# Fitting a nanobody to ribosomal protein bL21

The starting design is a 118-residue nanobody modelled against the strands and adjoining loops of bL21, a large ribosomal subunit protein from candidate-phyla bacteria.

Target sequence: MAAMLAIIELGGKQYLVKEKTILRVEKIEAEEGKSTDAEKVILVSDAGSTKIGTPYLKGAKVELKVLGAGKSDKVFVFKMKAKKRYKKGQGHRQLYTDVQVTKIQV

Starting nanobody: QVQLQESGGGLVQAGGSLRLSCAASGSTSGIIEMGWYRQAPGKEREFVAAIFIGDVTEYADSVKGRFTISRDNAKNTVYLQMNSLKPEDTAVYYCAVIILRRSPKQYWGQGTQVTVSS

Predicted starting complex, target first:
Amino acid sequence: MAAMLAIIELGGKQYLVKEKTILRVEKIEAEEGKSTDAEKVILVSDAGSTKIGTPYLKGAKVELKVLGAGKSDKVFVFKMKAKKRYKKGQGHRQLYTDVQVTKIQV
Amino acid sequence: QVQLQESGGGLVQAGGSLRLSCAASGSTSGIIEMGWYRQAPGKEREFVAAIFIGDVTEYADSVKGRFTISRDNAKNTVYLQMNSLKPEDTAVYYCAVIILRRSPKQYWGQGTQVTVSS
Repeated sequence: MAAMLAIIELGGKQYLVKEKTILRVEKIEAEEGKSTDAEKVILVSDAGSTKIGTPYLKGAKVELKVLGAGKSDKVFVFKMKAKKRYKKGQGHRQLYTDVQVTKIQV
Repeated sequence: QVQLQESGGGLVQAGGSLRLSCAASGSTSGIIEMGWYRQAPGKEREFVAAIFIGDVTEYADSVKGRFTISRDNAKNTVYLQMNSLKPEDTAVYYCAVIILRRSPKQYWGQGTQVTVSS
């Protein structure tokens, strides 16, 4: 079976997807268990036949099944310099949605 | 403006190996795909291998198991390691990249000759 892939844009970020791919994206407005469409399809590649959009391929879409949503874990900061227990970490929480690609339509 | 420079082509006996390189220079932010194509005399250009964002790779069936595509993001360079070469692999090999700004656009190198003698 030929494995079609696509690069889509969601929330200003690009993701490479194939059918059945599970990916964590920036939060999207969709209920768990429901499907939603990613319509900003930048390219589709099928067995080396690549189509690119201008900027998006007209009529293409990727169907996504929403698996769940959440927040990334907080990053804590320890300081070990003066008290010999400082450990520095950096980051911030991000809202995310886990989705599964169910169909790539061209 | 983007420039692609291929290197590493040459003459090799069947069963041998070559490593192709393609360096992208100029306005190279936003690369979403780098790849290799080839064209033998009198034939149409055909896909060989590609590497996409996230290091996902694709290969033509004729080269799977023998060729490996890879990249060095710091140098904006894509490589094609070609092992177990056959006379059928003889072709001009072209580097291609797709760069996304507002729209994706594909750029091509000039090609490098690979000749595999029996």

Numbering is sequential along each chain, without an antibody scheme. The binder's CDR2 (Phe52, Ile53, Val56, Glu58) covers target Leu5, Ile7, Leu16 and Ser45. Its CDR3 (Ile98, Leu100, Ser103, Pro104) meets target Gln14, Ile42, Ile52, Gly53 and Pro55. CDR1's Ile32 rests on target Ile7, and framework Phe47 on target Gly48.

Both the structures and each change's effect on binding are computed, not measured.

## The CDR3 and CDR2 contact patches

The first candidate is L100Y, at a CDR3 leucine lying against target Gln14 and Ile42. One would expect this variant to bind more tightly than the starting design. Tyr100 keeps both contacts, leans on target Glu9 and hydrogen-bonds to Glu9 and Tyr56, while binder Ile53 reaches target Tyr15. The hydroxyl probably supplies polar pairing that leucine cannot. This becomes the running best.

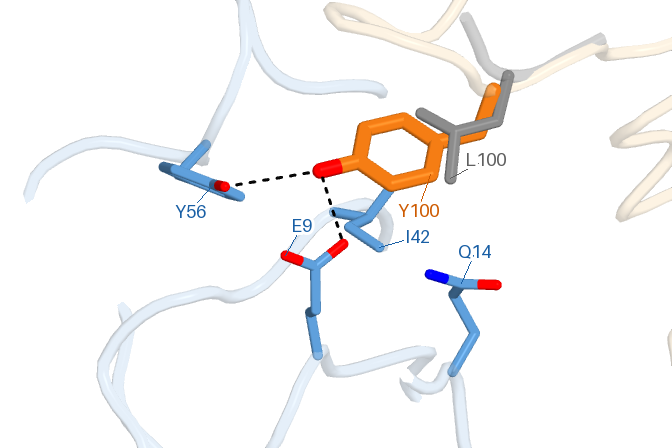
L100Y beside target Glu9, Gln14, Ile42 and Tyr56, with the old side chain gray, the new one orange and target residues blue. The close-ups each come from a single predicted structure, whose polar contacts are dashed; only those that persist from model to model count as bonds in the text.

Next comes E58V/Q106R. Binder Glu58 touches target Leu5 and hydrogen-bonds to Ser45 and the Gly48 backbone, while CDR3's Gln106 grazes target Ile52. The variant's predicted grip is tighter than before. Val58 only brushes target Leu5 and Gly48, Arg106 skims target Thr50 and Ile52, and binder Phe52 gains target Leu43. Better seating of Phe52 or the altered charge may help, but neither change can take sole credit. Both carry forward.

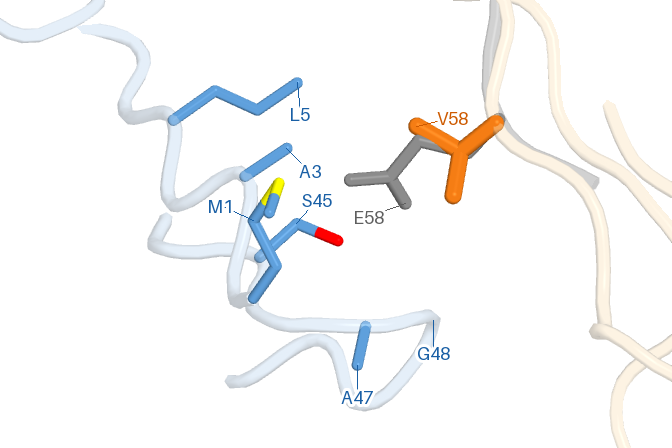
E58V near target Leu5, Ser45 and Gly48.

S103A removes the hydroxyl from a CDR3 serine resting on target Pro55. The modelled interaction is essentially undisturbed. Alanine makes the same contact, suggesting that the hydroxyl matters little. The running best keeps serine.

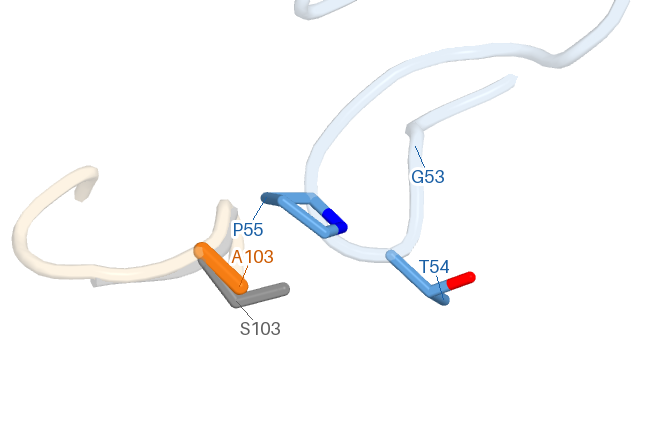
S103A beside target Gly53, Thr54 and Pro55.

G54Q adds a side chain at a CDR2 position with no consistent target contact. The change boosts predicted affinity. Gln54 lies against target Leu16 and hydrogen-bonds to its backbone, plausibly anchoring the loop to that strand. It joins the running best.

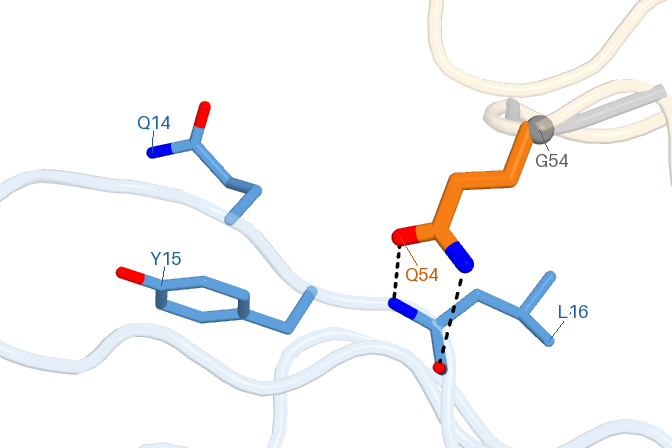
G54Q beside target Gln14, Tyr15 and Leu16.

## Around the CDR3 tip

R102L replaces a CDR3 arginine that just brushes target Pro55. With it introduced, the computed verdict is severe impairment. Leu102 finds no lasting contact. Binder Pro104 gains target Thr54 but loses Ile42, binder Ser103 leaves target Pro55, and binder Tyr100 stops packing against target Glu9. Arginine may therefore support the loop's placement, and it stays.

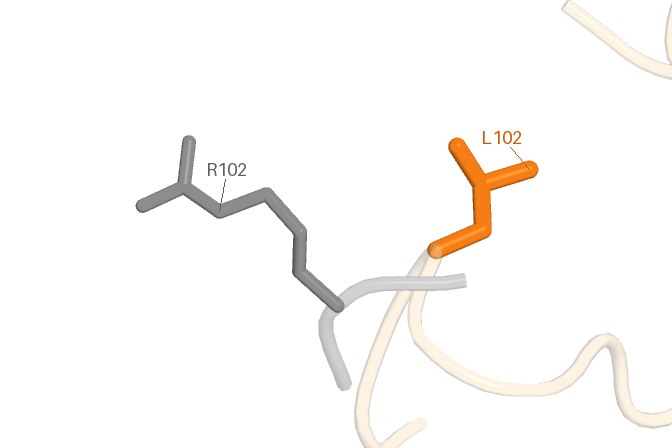
R102L, with the old binder overlaid on the new pose and no target residue close enough to draw.

I53L/Y100L alters two loops. Binder Ile53 touches target Ile7, Gln14, Tyr15 and Leu16, while Tyr100 engages target Glu9, Gln14, Ile42 and Tyr56. One would expect weaker binding than with the running best. Leu53 retains only target Ile7 and Leu16, Leu100 lacks the hydrogen bonds, and binder Gln54 releases target Leu16. Either change could contribute, and neither is kept.

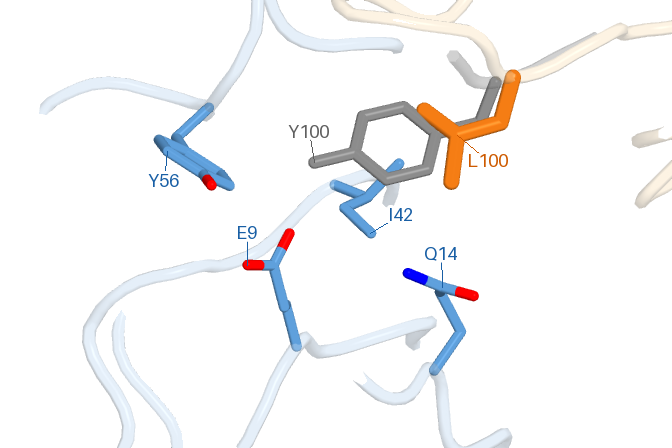
Y100L beside target Glu9, Gln14, Ile42 and Tyr56.

S103T adds a methyl group to the binder serine on target Pro55. The predicted grip is about as tight as before. Threonine also rests on Pro55, so the extra bulk seems to fit without adding anything useful. The running best is unchanged.

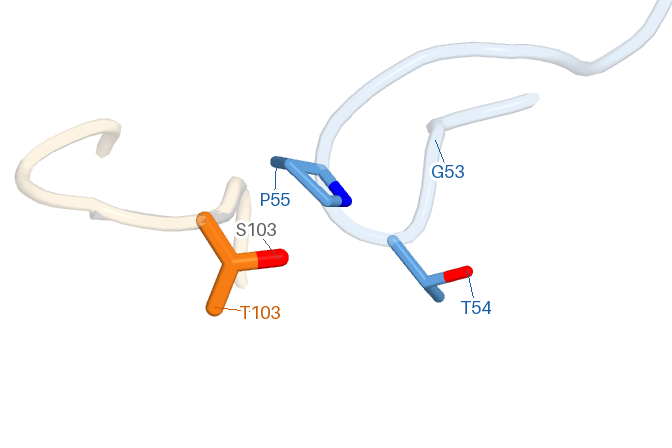
S103T beside target Gly53, Thr54 and Pro55.

I32F/Y100L enlarges the CDR1 isoleucine, now touching target Ile7 and Leu43, and removes the tyrosine bonded to target Glu9 and Tyr56. Together they badly undermine the modelled interaction. No reliable binding arrangement emerges, so contacts cannot explain the result. The pair is dropped.

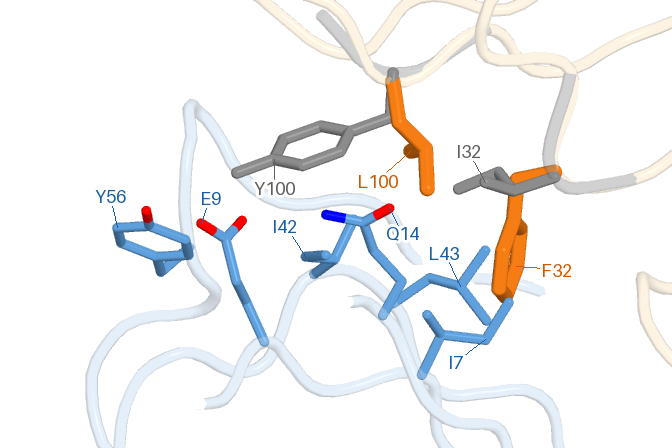
I32F/Y100L overlaid on the earlier design's pose, near target Ile7, Glu9, Gln14, Ile42, Leu43 and Tyr56.

## CDR2 along the target's Leu16 strand

V56P replaces a CDR2 valine sitting against target Leu16. The change severely compromises predicted affinity. Pro56 still touches Leu16, but binder Ile53 loses target Gln14 and Tyr15, and binder Gln54 loses its hydrogen bond. Proline restricts the backbone and lacks an amide hydrogen, so it probably reshapes the loop. Valine stays.

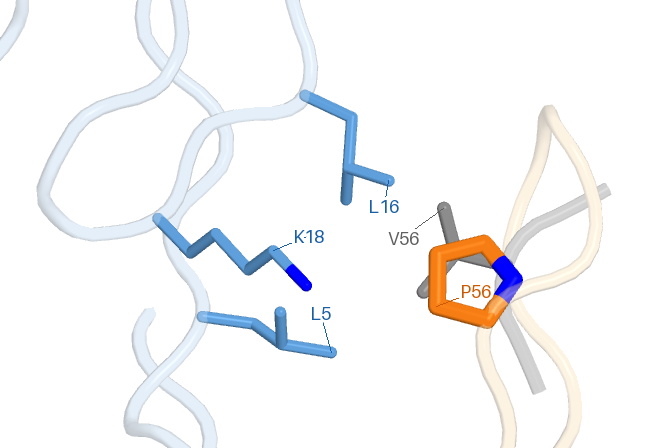
V56P near target Leu5, Leu16 and Lys18.

Q54L replaces the binder glutamine that touches target Leu16 and bonds to its backbone. The predicted verdict is major impairment. Leu54 has no stable contact, and binder Ile53 again loses target Gln14 and Tyr15. Leucine's side chain cannot hydrogen-bond, which supports the idea that glutamine's amide holds this stretch in place. Glutamine is retained.

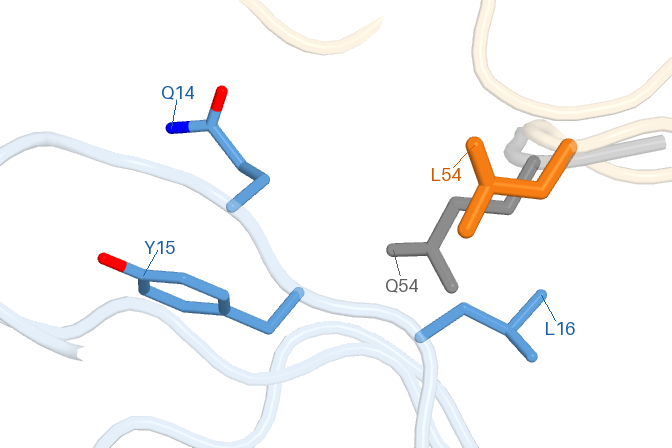
Q54L beside target Gln14, Tyr15 and Leu16.

## The hydrophobic face and its rim

R106G strips away a CDR3 side chain lightly touching target Thr50 and Ile52. One would expect this candidate to bind more weakly than the running best. Gly106 grazes only Ile52. Target Leu43 trades binder Phe52 for Ile98, and binder Tyr100 loses its bond to target Tyr56. Added flexibility or lost charge may shift the fit, so arginine remains.

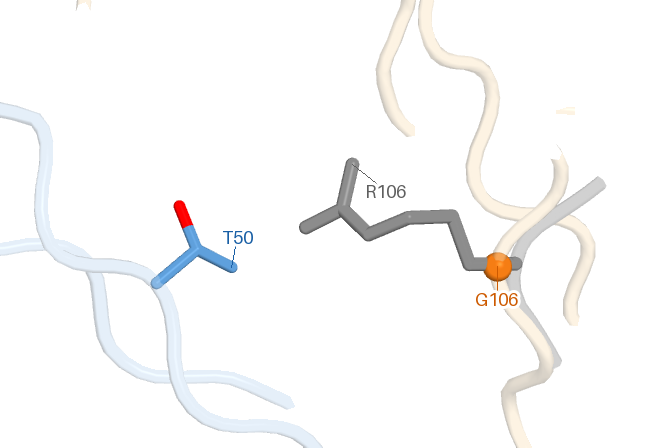
R106G near target Thr50.

I32F now comes alone, at the CDR1 contact with target Ile7 and Leu43. The modelled grip is far looser than before. Phe32 keeps both partners, but binder Phe52 loses target Leu43, and binder Ile53 loses target Gln14 and Tyr15. The larger ring likely crowds CDR2 out of position. It is not adopted.

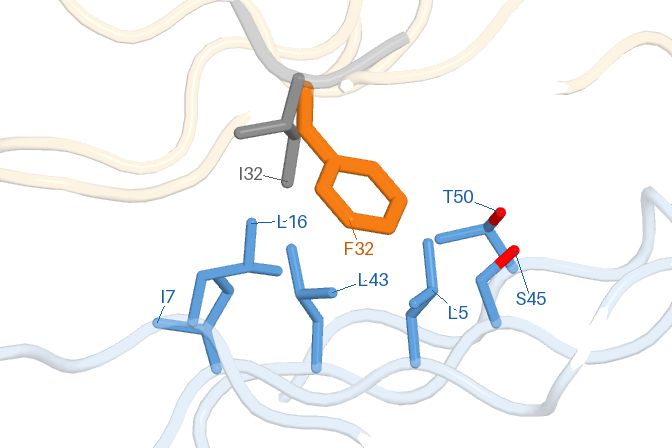
I32F near target Ile7, Leu16 and Leu43, with the old binder overlaid on the new pose.

P104Q replaces the CDR3 proline nestled among target Ile42, Ile52, Gly53 and Pro55. This greatly undermines the computed interaction. Gln104 merely skims Ile52, while binder Tyr100 and Ser103 lose their packing against target Glu9 and Pro55, respectively. The compact ring probably provides both a nonpolar fit and the loop's shape. Proline stays.

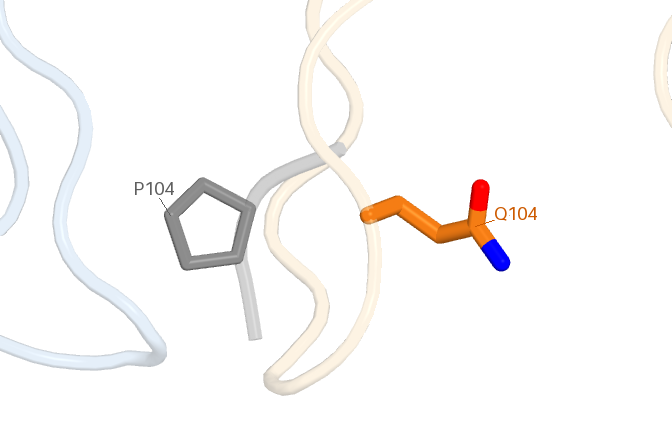
P104Q, with the old binder overlaid on the new pose and no target residue near enough to show.

Y100N/S103K changes the binder tyrosine bonded to target Glu9 and Tyr56, along with the serine on target Pro55. The pair leaves predicted affinity about the same. Asn100 gives up tyrosine's contacts for a hydrogen bond to target Gln14, and Lys103 lies along target Thr54 and Pro55. These gains may offset the losses, though the separate effects are unknown. The running best stands.

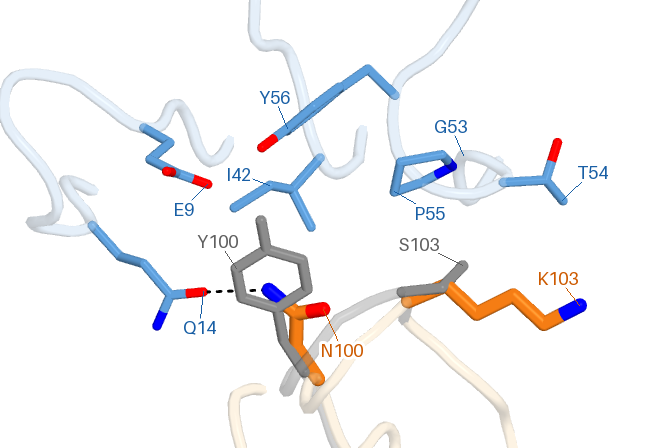
Y100N/S103K near target Glu9, Gln14, Thr54, Pro55 and Tyr56.

V58Q replaces the CDR2 valine in slight contact with target Leu5 and Gly48. The computed verdict is no appreciable change. Gln58 touches Leu5 and hydrogen-bonds to target Ser45 and the Gly48 backbone, as the original glutamate does. Such bonds may only repay the cost of shedding water. Valine is kept.

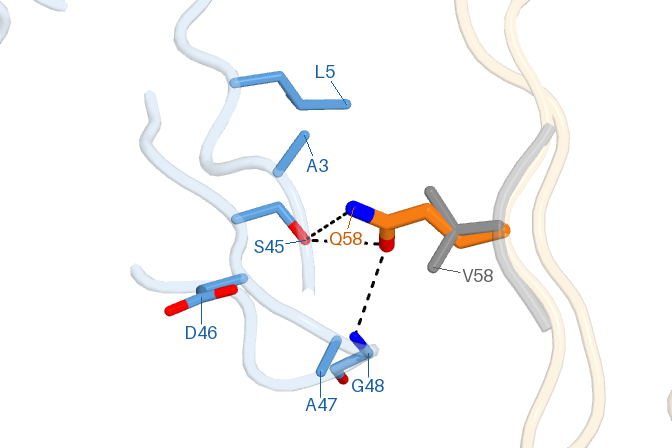
V58Q near target Leu5, Ser45 and Gly48.

F52M replaces the CDR2 ring spanning target Leu5, Leu16, Leu43 and Ser45. The change sharply compromises predicted affinity. Met52 reaches only target Ile7 and Leu16. A flexible chain, although hydrophobic, apparently cannot cover this patch as a broad ring does. Phenylalanine stays.

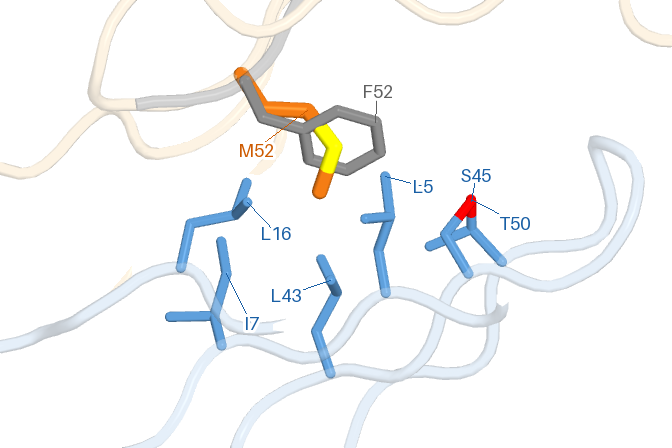
F52M among target Leu5, Ile7, Leu16, Leu43 and Ser45.

## The interface as a whole

The overall best carries G54Q/E58V/L100Y/Q106R. Its interface is modelled with confidence, and its predicted binding is far better than the starting design's.

Final nanobody: QVQLQESGGGLVQAGGSLRLSCAASGSTSGIIEMGWYRQAPGKEREFVAAIFIQDVTVYADSVKGRFTISRDNAKNTVYLQMNSLKPEDTAVYYCAVIIYRRSPKRYWGQGTQVTVSS

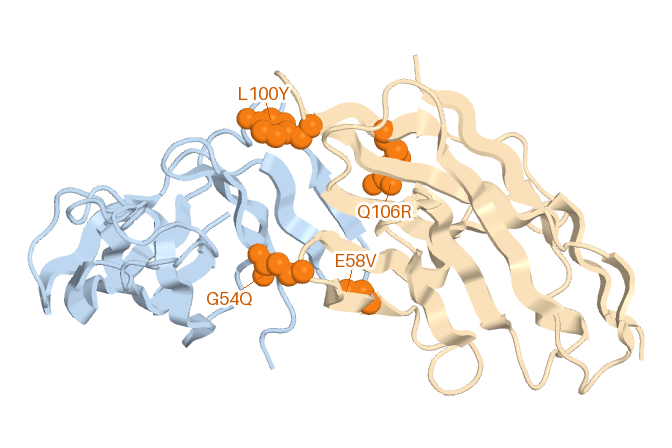
The final complex, with the target pale blue, the binder pale orange and side chains differing from the start as orange spheres.

The predictions favor closely fitted hydrophobic cover for target Leu5, Ile7, Leu16 and Leu43: an aromatic ring at binder position 52, flanked by branched aliphatic residues at 32, 53 and 56. They also favor binder Pro104 against target Ile42, Ile52 and Pro55.

Around that core, they favor hydrogen bonds from binder Gln54 to the target's Leu16 backbone and from binder Tyr100 to target Glu9 and Tyr56, although Asn100 paired with Lys103 does about as well. Binder Arg102 and Arg106 look worth keeping despite their light contacts. Position 103 accepts serine, alanine or threonine, and 58 accepts valine or glutamine.

In the binder, the predictions argue against a bulky ring at 32, methionine at 52, leucine at 54 or 102, proline at 56, glutamine at 104 and glycine at 106. Most of these disturb other residues' contacts, so judge a side chain by what its neighbours keep as well as by what it touches.